# Side-chain replacements in a minibinder against RuvC

A methionine lies at the heart of this site, on a target helix between a tyrosine and an arginine. The target is RuvC, the bacterial crossover junction endodeoxyribonuclease, and the binder was a 63-residue miniprotein. Every structure and binding outcome here came from prediction, and none from experiment.

Target sequence: MTIILGIDPGSRRTGYGVIRVEGNRHIYLTSGYLDLTSYPACERLRQIFLGLQQLIQSYRPQEAAIEQIFMHENPNSALKLGQARGAAIVALDMPVTEYSARQVKKSVVGIGAANKEQVQYMVKRLLNLSGSLQPDAADALAVALCHAHARNLRNKGVTFR

Starting binder: DAEELQAKIEYYGRRFFALKARMKAKRAAGEGDDDDDSAADAALEAALFAMYMRFHRLYFYDQ

Co-folded model of the target and the binder:
């Protein structure tokens, strides 16, 4: 039984999702996002760090998964996203595995070019959730599910690409 | 085997979402109350998702 924290880093909003893995069951624990837009830029990294540390103390995850940065952005946006990601990694203080957007989509939907609507739909189906799910939370839960799937494949000697 | 299972997951996933898109388009076009097609679509949707989940389970969880 393992608790996994999935993170969708962002300089404006950082999504999080927490699941428990029990054999072949994935149990939803929590999800949401850290809204950084209400803070001055100089405070945002600190708020990411503190928010994730509070989450870790509440749920005690053993493993974390984070989405890789896509580097097709302008330099300033890429730097801010990298800084936000760095603050998240430092706050985690546990094993962290990185996954590309394509890996996450392929794992959750079966289609590497899946759109966000399809990802959100499958996250809800795989975790048996009803109602609306905030987009950043859905993305973070997808990262957590991708990690759970990759863990199982590694245990079977299969490499997920 | 692993590549074959991944291909099946993708195949049924694509068909499932294609059907959902067609069903949504039908509803937007003002489909009537005499919906034998609607019941058949619902049955097909359930079957496609069941096949998707079967191969998803085989690939990620079963040895």
């Amino acid at each position: 039984m393992t608790i996994i924290l999935g993170i969708d880093p962002g300089s404006r909003r950082t999504g999080y999702g927490v699941i428990r893995v029990e054999g072949n069951r994935h149990i939803y624990l929590t999800s949401g996002y850290l809204d950084l837009t209400s803070y001055p830029a100089c405070e945002r990294l600190r708020q990411i760090f503190l928010g994730l540390q509070q989450l870790i103390q509440s749920y005690r995850p053993q493993e974390a998964a984070i989405e890789q940065i896509f580097m097709h952005e302008n330099p300033n946006s890429a730097l801010k996203l990298g800084q936000a990601r760095g603050a998240a990694i430092v706050a985690l203080d546990m094993p962290v595995t990185e996954y590309s957007a394509r890996q996450v989509k392929k794992s959750v939907v079966g289609i590497g070019a899946a759109n966000k609507e399809q990802v959100q739909y499958m996250v809800k189906r795989l975790l048996n959730l009803s109602g609306s799910l905030q987009p950043d939370a859905a993305d973070a839960l997808a990262v957590a599910l991708c990690h759970a799937h990759a863990r199982n494949l590694r245990n079977k000697g299969v490499t997920f690409r | 085997d692993a590549e074959e299972l991944q291909a099946k997951i993708e195949y049924y996933g694509r068909r499932f979402f294609a059907l959902k898109a067609r069903m949504k388009a039908k509803r937007a076009a003002g489909e009537g109350d005499d919906d034998d097609d609607s019941a058949a679509d619902a049955a097909l949707e359930a079957a496609l998702f069941a096949m998707y989940m079967r191969f998803h389970r085989l690939y990620f969880y079963d040895q």

That methionine is the target's M122. In the starting model, F17 from binder helix 1 and F49 and Y52 from helix 2 gathered around it, while the binder's C-terminal end lay along target H149, L153 and K156. Each trial was made on the running best and compared with it. All replacements were in the binder; residues numbered above 100, along with N24 and H26, belong to the target.

## Trial 1: K20->R/F60->V

This pair was predicted to bind more weakly and was dropped. In helix 1, R20 rested on target Y121 as lysine had. In helix 2, F60 had covered H149 and L153, but the shorter valine reached only H149. The lost hydrophobic cover may have mattered, although neither replacement was tested alone.

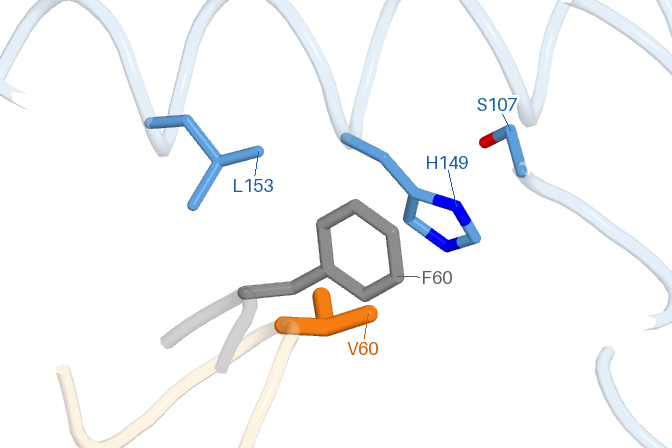
F60->V beside target S107, H149 and L153, with the old side chain in gray, the new one in orange and target residues in blue. Only one of the repeated predictions is pictured each time, with dashes for its possible hydrogen bonds; the discussion ignores those that don't recur across predictions.

## Trial 2: F16->D/H56->N

Computed binding went down sharply, and the variant was set aside. F16 had lain against target Y121, and H56 against H149. Both rings gave way to small polar groups, which are generally poorer at packing. The model could not place this binder reliably, so its new contacts were unknown.

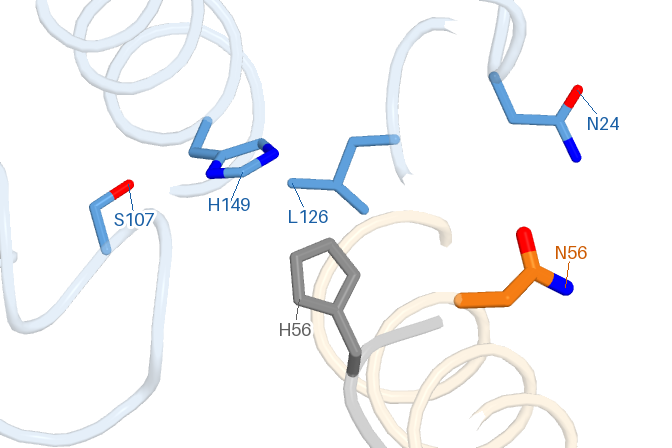
H56->N near target N24, S107, L126 and H149, with the variant laid onto the earlier design's pose.

## Trial 3: A2->R

Predicted binding hardly changed, and the starting design stayed. Near the N-terminus, A2 had only grazed target V158, whereas the long arginine packed against it. Meanwhile the backbones of binder L58 and Y59 lost hydrogen bonds to K156, perhaps cancelling any gain.

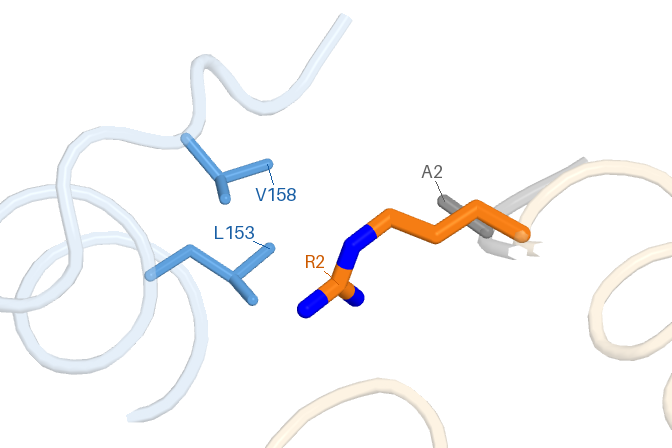
A2->R with target L153 and V158.

## Trial 4: Y52->K/F60->I

The variant was expected to be a much weaker binder and was discarded. Y52, in helix 2, had packed against V109 and M122 while hydrogen-bonding to the backbone of V108 and V109. Lysine would put a flexible, charged group in that largely nonpolar spot, and isoleucine removed the ring over H149 and L153. No dependable pose emerged, and either change could have been responsible.

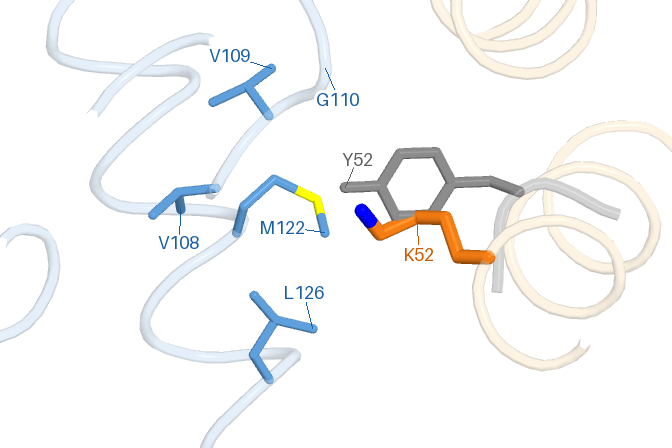
Y52->K among target V108, V109, G110, M122 and L126, with the variant laid onto the earlier design's pose.

## Trial 5: F17->S/F49->Y

These replacements were predicted to impair binding and were not kept. F17 had spanned target V109, Q118, Y121 and M122, but serine retained only Q118. Y49 preserved the phenylalanine's contacts with M122 and R125. Removing the ring at 17 was therefore the likelier cause, and a new salt bridge from binder E45 to R125 apparently did not compensate.

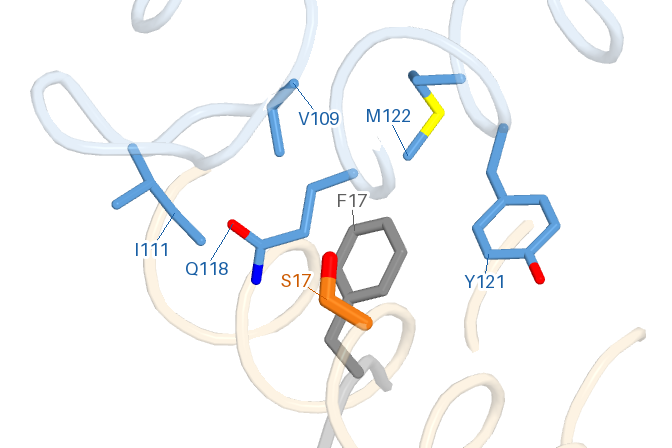
F17->S facing target V109, I111, Q118, Y121 and M122.

## Trial 6: F60->Y

The design was predicted to bind more tightly and became the running best. Tyrosine kept the packing on H149 and L153 and the backbone hydrogen bond to N152, and it also reached S107. Binder H56 gained a hydrogen bond to the S107 backbone and contact with L126. A ring tipped with a hydroxyl plausibly suited this border between nonpolar and polar surface.

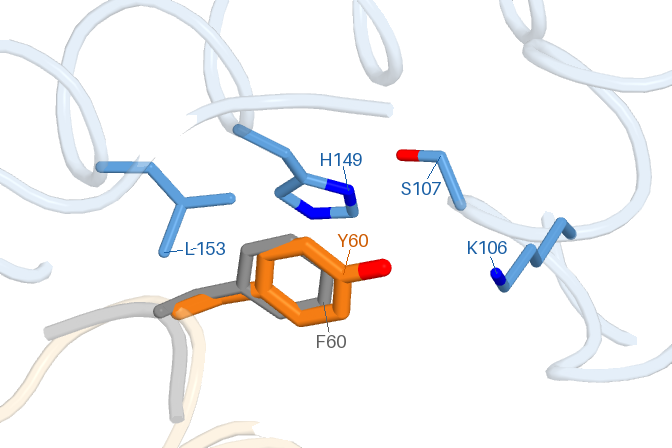
F60->Y with target K106, S107, H149 and L153.

## Trial 7: I9->L/F16->V/M53->F

Expected affinity stayed about level, so the running best stood. All three positions remained hydrophobic and did much the same work. L9 skimmed the target loop around G110, V16 still met Y121, and F53 took over the methionine's contact with L126.

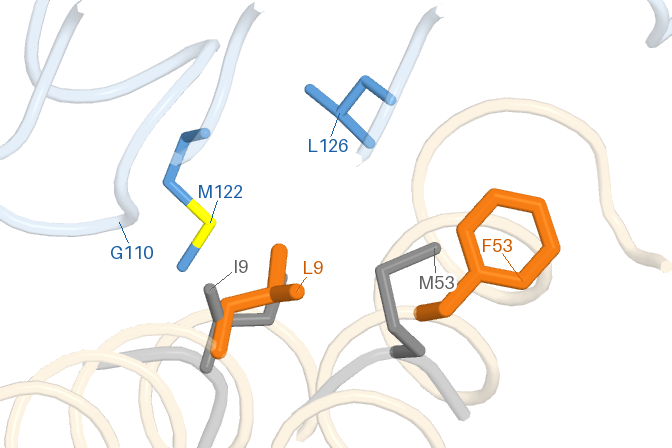
M53->F and I9->L near target G110, M122 and L126.

## Trial 8: F16->L

This single replacement was expected to reduce affinity greatly and was rejected. It removed the ring that lay on target Y121, and the prediction no longer settled on a trustworthy pose. Lost aromatic packing was an incomplete explanation, because valine had been tolerated here alongside other changes in trial 7. The contacts did not account for the difference.

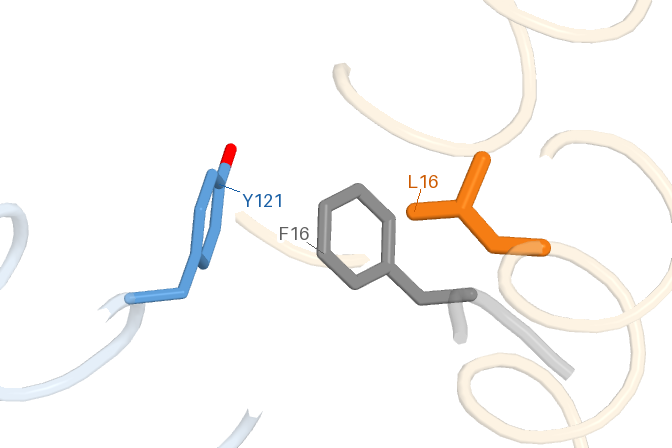
F16->L beside target Y121, with the variant laid onto the earlier design's pose.

## Trial 9: G13->N/Y61->H

Computed binding fell steeply, and neither change was retained. G13, in helix 1, had only brushed I111. Asparagine packed on V109 and hydrogen-bonded to its backbone, while binder F17 lost its own contact with V109. In the C-terminal loop, H61 stayed near target N24 and H26 but lacked the tyrosine's hydrogen bonds to H26 and H149. Both crowding at 13 and the shorter ring at 61 could have contributed.

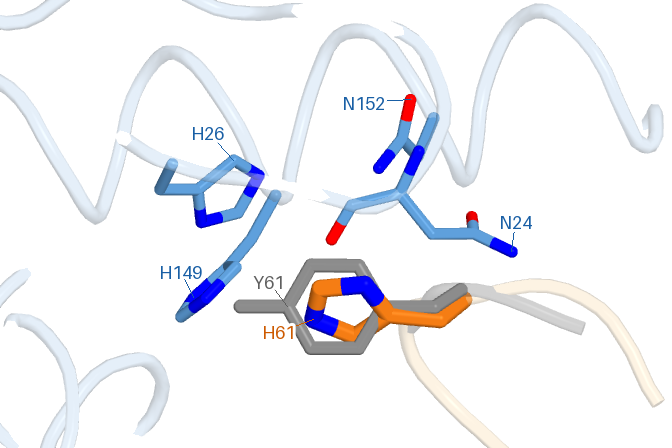
Y61->H with target N24, H26, H149 and N152.

## Trial 10: Q6->E/G13->K

The pair was predicted to bind far more weakly and was dropped. In helix 1, Q6 had scarcely met K106, whereas glutamate formed salt bridges with K106 and R161. K13 pressed on V109 and hydrogen-bonded to the I111 backbone. However, binder R14 left I111, and Y52 lost its bond to the V108 backbone. A side chain at 13 may again have disturbed its neighbours.

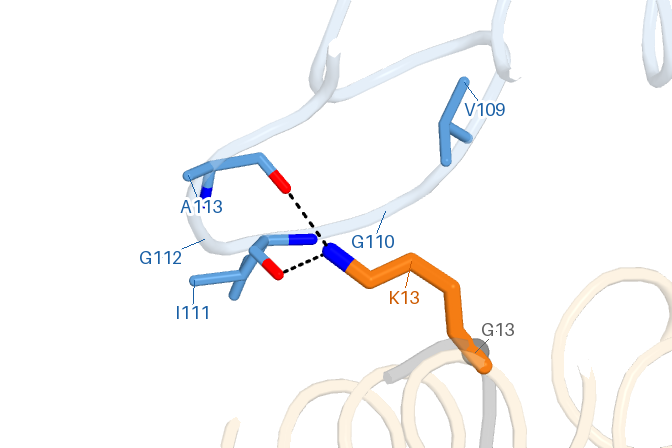
G13->K along the target loop of V109, G110, I111, G112 and A113.

## Trial 11: E10->N

Computed binding was essentially unchanged, and E10 stayed. The glutamate had sat loosely beside G110 and I111, and asparagine added a hydrogen bond to the G110 backbone. Binder H56 lost its contacts with S107 and L126. An exposed hydrogen bond often adds little, since it replaces one with water.

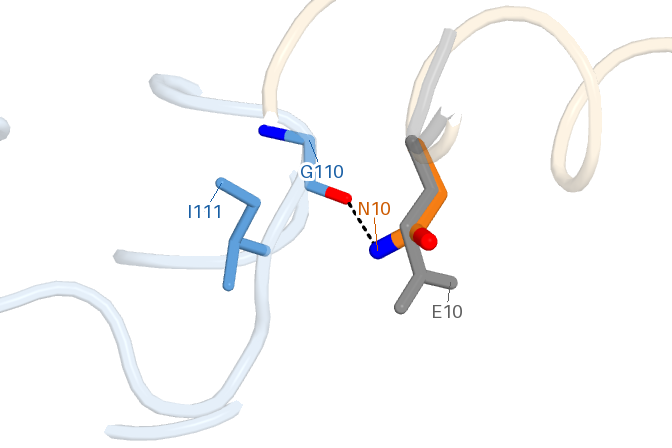
E10->N next to target G110 and I111.

## Trial 12: Q6->E/F49->A

Together these were predicted to improve binding, and both entered the running best. E6 again formed a salt bridge with K106. Alanine gave up the phenylalanine's contacts with M122 and R125, but binder M53 moved from L126 to cover those residues. Charge pairing, repacking or both could explain the gain. The result also cast suspicion on K13 in trial 10.

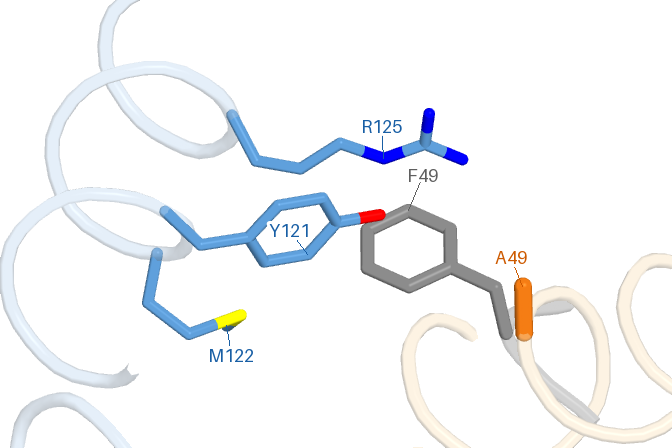
F49->A opposite target Y121, M122 and R125.

## Trial 13: G13->F/R14->D/H56->I

This variant was expected to be a far weaker binder and was abandoned. F13 lay against V109, Q118, Y121 and M122, the patch F17 had occupied in the starting design. D14 lost the arginine's contact with I111, and I56 met H149 but lacked the histidine's hydrogen bonds to the S107 and V108 backbone. The binder shifted, pulling F17 off V109 and K20 off Y121. Bulk at 13 was a plausible cause, though not an isolated one.

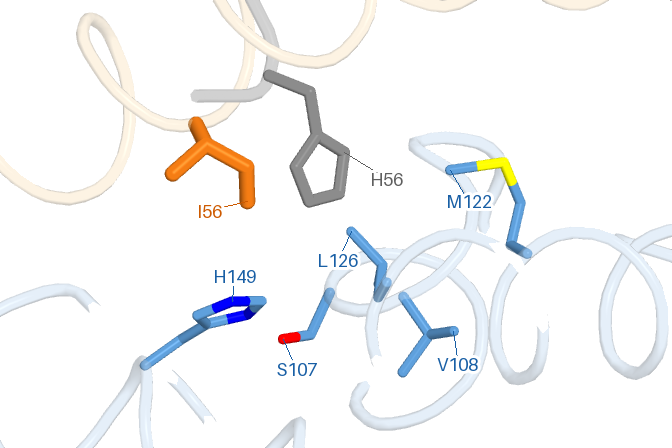
H56->I among target S107, V108, M122, L126 and H149.

## Trial 14: E10->G

Predicted affinity remained much the same, and the replacement was not adopted. Like glutamate, glycine made only glancing contact with G110 and I111. Together with trial 11, this suggested that the side chain at 10 contributed little.

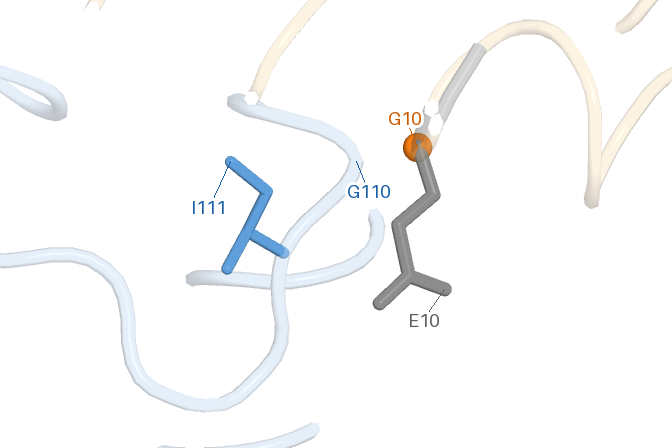
E10->G beside target G110 and I111.

## Trial 15: A46->N/A49->F/H56->M

The combination was expected to enhance affinity and became the running best. Position 46 had no lasting target contact before or after. The restored F49 packed on R125, while M53 returned to L126 and F17 regained M122. M56 exchanged the histidine's hydrogen bonds for light contact with S107, V108, V109, M122, L126 and H149. Flexible methionine may have suited this mostly nonpolar hollow, but the credit could not be divided among the three replacements.

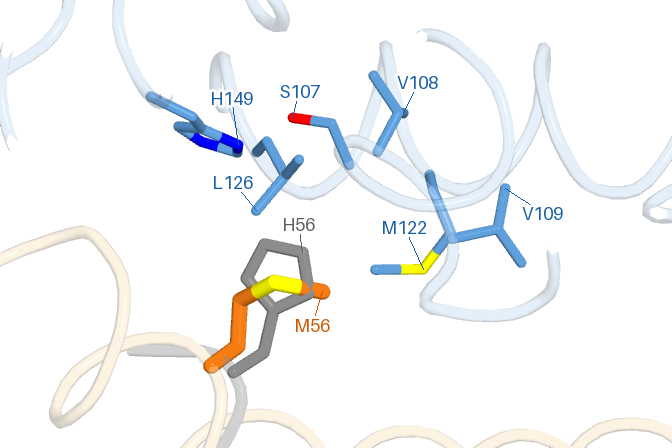
H56->M surrounded by target S107, V108, V109, M122, L126 and H149.

## Trial 16: A2->R/K20->L

These changes were predicted to impair binding severely and were discarded. Leucine kept the lysine's contact with Y121, and R2 packed on V158, which alanine had only skimmed. Binder Y59 lost its packing on L153 and V158 and its backbone hydrogen bond to K156, suggesting that arginine had displaced it.

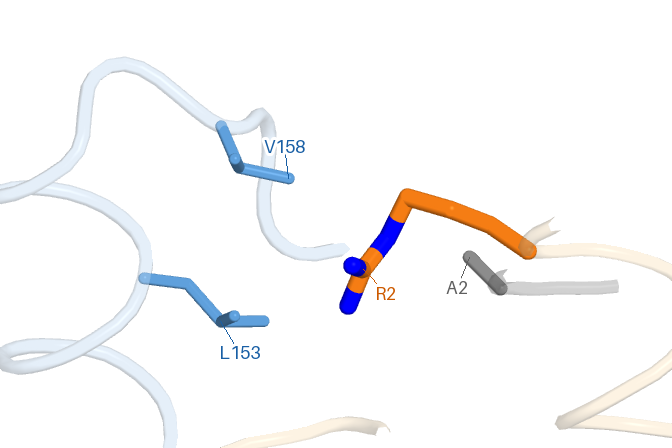
A2->R near target L153 and V158.

## Trial 17: A2->R

With this replacement alone, computed binding again went down sharply, and A2 stayed. R2 took up V158 while Y59 lost V158 and K156, and Y52 switched its hydrogen bond from V109 to V108. The leucine of trial 16 was thus unnecessary for a large loss. Arginine had been neutral in trial 3, so its effect depended on the surrounding design, perhaps on whether Y59 already held V158.

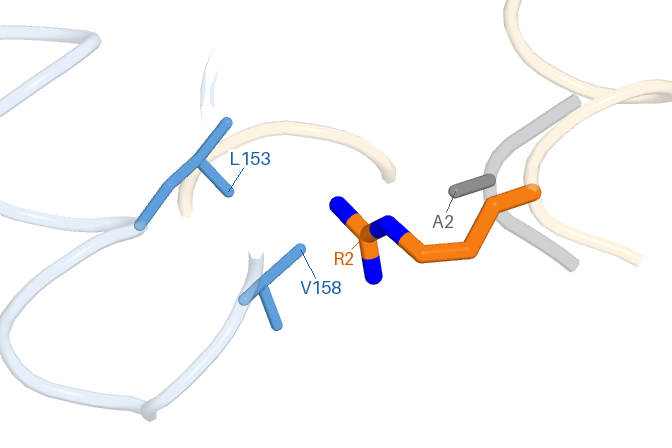
A2->R alone, with target L153 and V158.

## Trial 18: D62->E

The variant was predicted to bind about as well as the running best and did not replace it. In the C-terminal loop, D62 had packed on K156 and formed a salt bridge with it. The longer glutamate made only a backbone hydrogen bond to K156, so that salt bridge appeared dispensable.

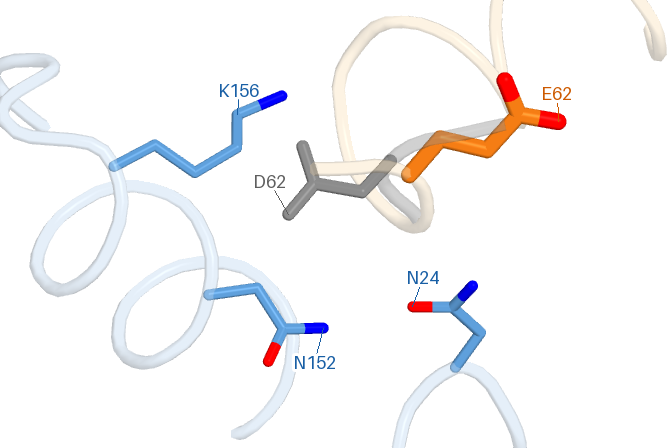
D62->E with target N24, N152 and K156.

## What this target wants from a binder

The overall best design came from trial 15 and differed from the start by Q6->E/A46->N/H56->M/F60->Y. It was predicted to bind far more tightly than the starting design, with a confidently modelled interface.

Final binder: DAEELEAKIEYYGRRFFALKARMKAKRAAGEGDDDDDSAADAALENALFAMYMRFMRLYYYDQ

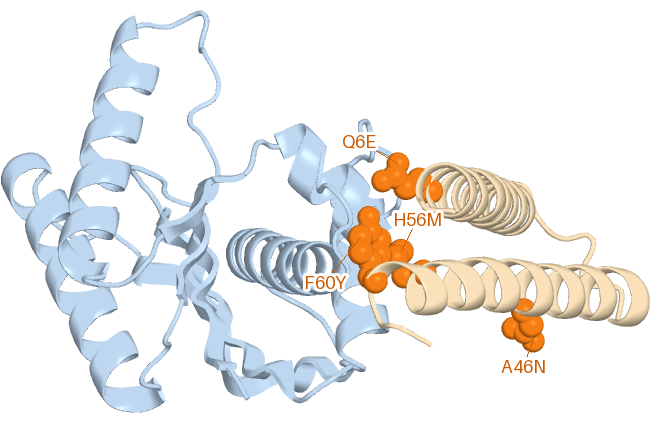
The final complex, with the target in pale blue, the binder in pale orange and side chains that differ from the start as orange spheres.

The predictions favored an aromatic core on the binder: F17 across target V109, Q118, Y121 and M122, F16 on Y121, and Y52 packed on V109 and M122 with a hydrogen bond to the V109 backbone. Hydrophobic side chains at 49, 53 and 56 completed the cover around M122, R125 and L126, with some freedom in their arrangement.

At the C-terminal end, the best-supported preference was tyrosine at 60, spanning S107, H149 and L153. The favored design also kept Y59 on L153 and V158, and Y61 hydrogen-bonded to target H26 and H149. Glutamate at 6 complemented K106, though it was never tested alone. Position 10 was tolerant, and either acid served at 62.

The predictions argued against leucine at 16 and, in the final design, arginine at 2. Variants that added a side chain at 13 or removed the ring at 17, 52 or 60 also fared worse, always in company with other replacements. New contacts were generally unhelpful in these models when they displaced established ones.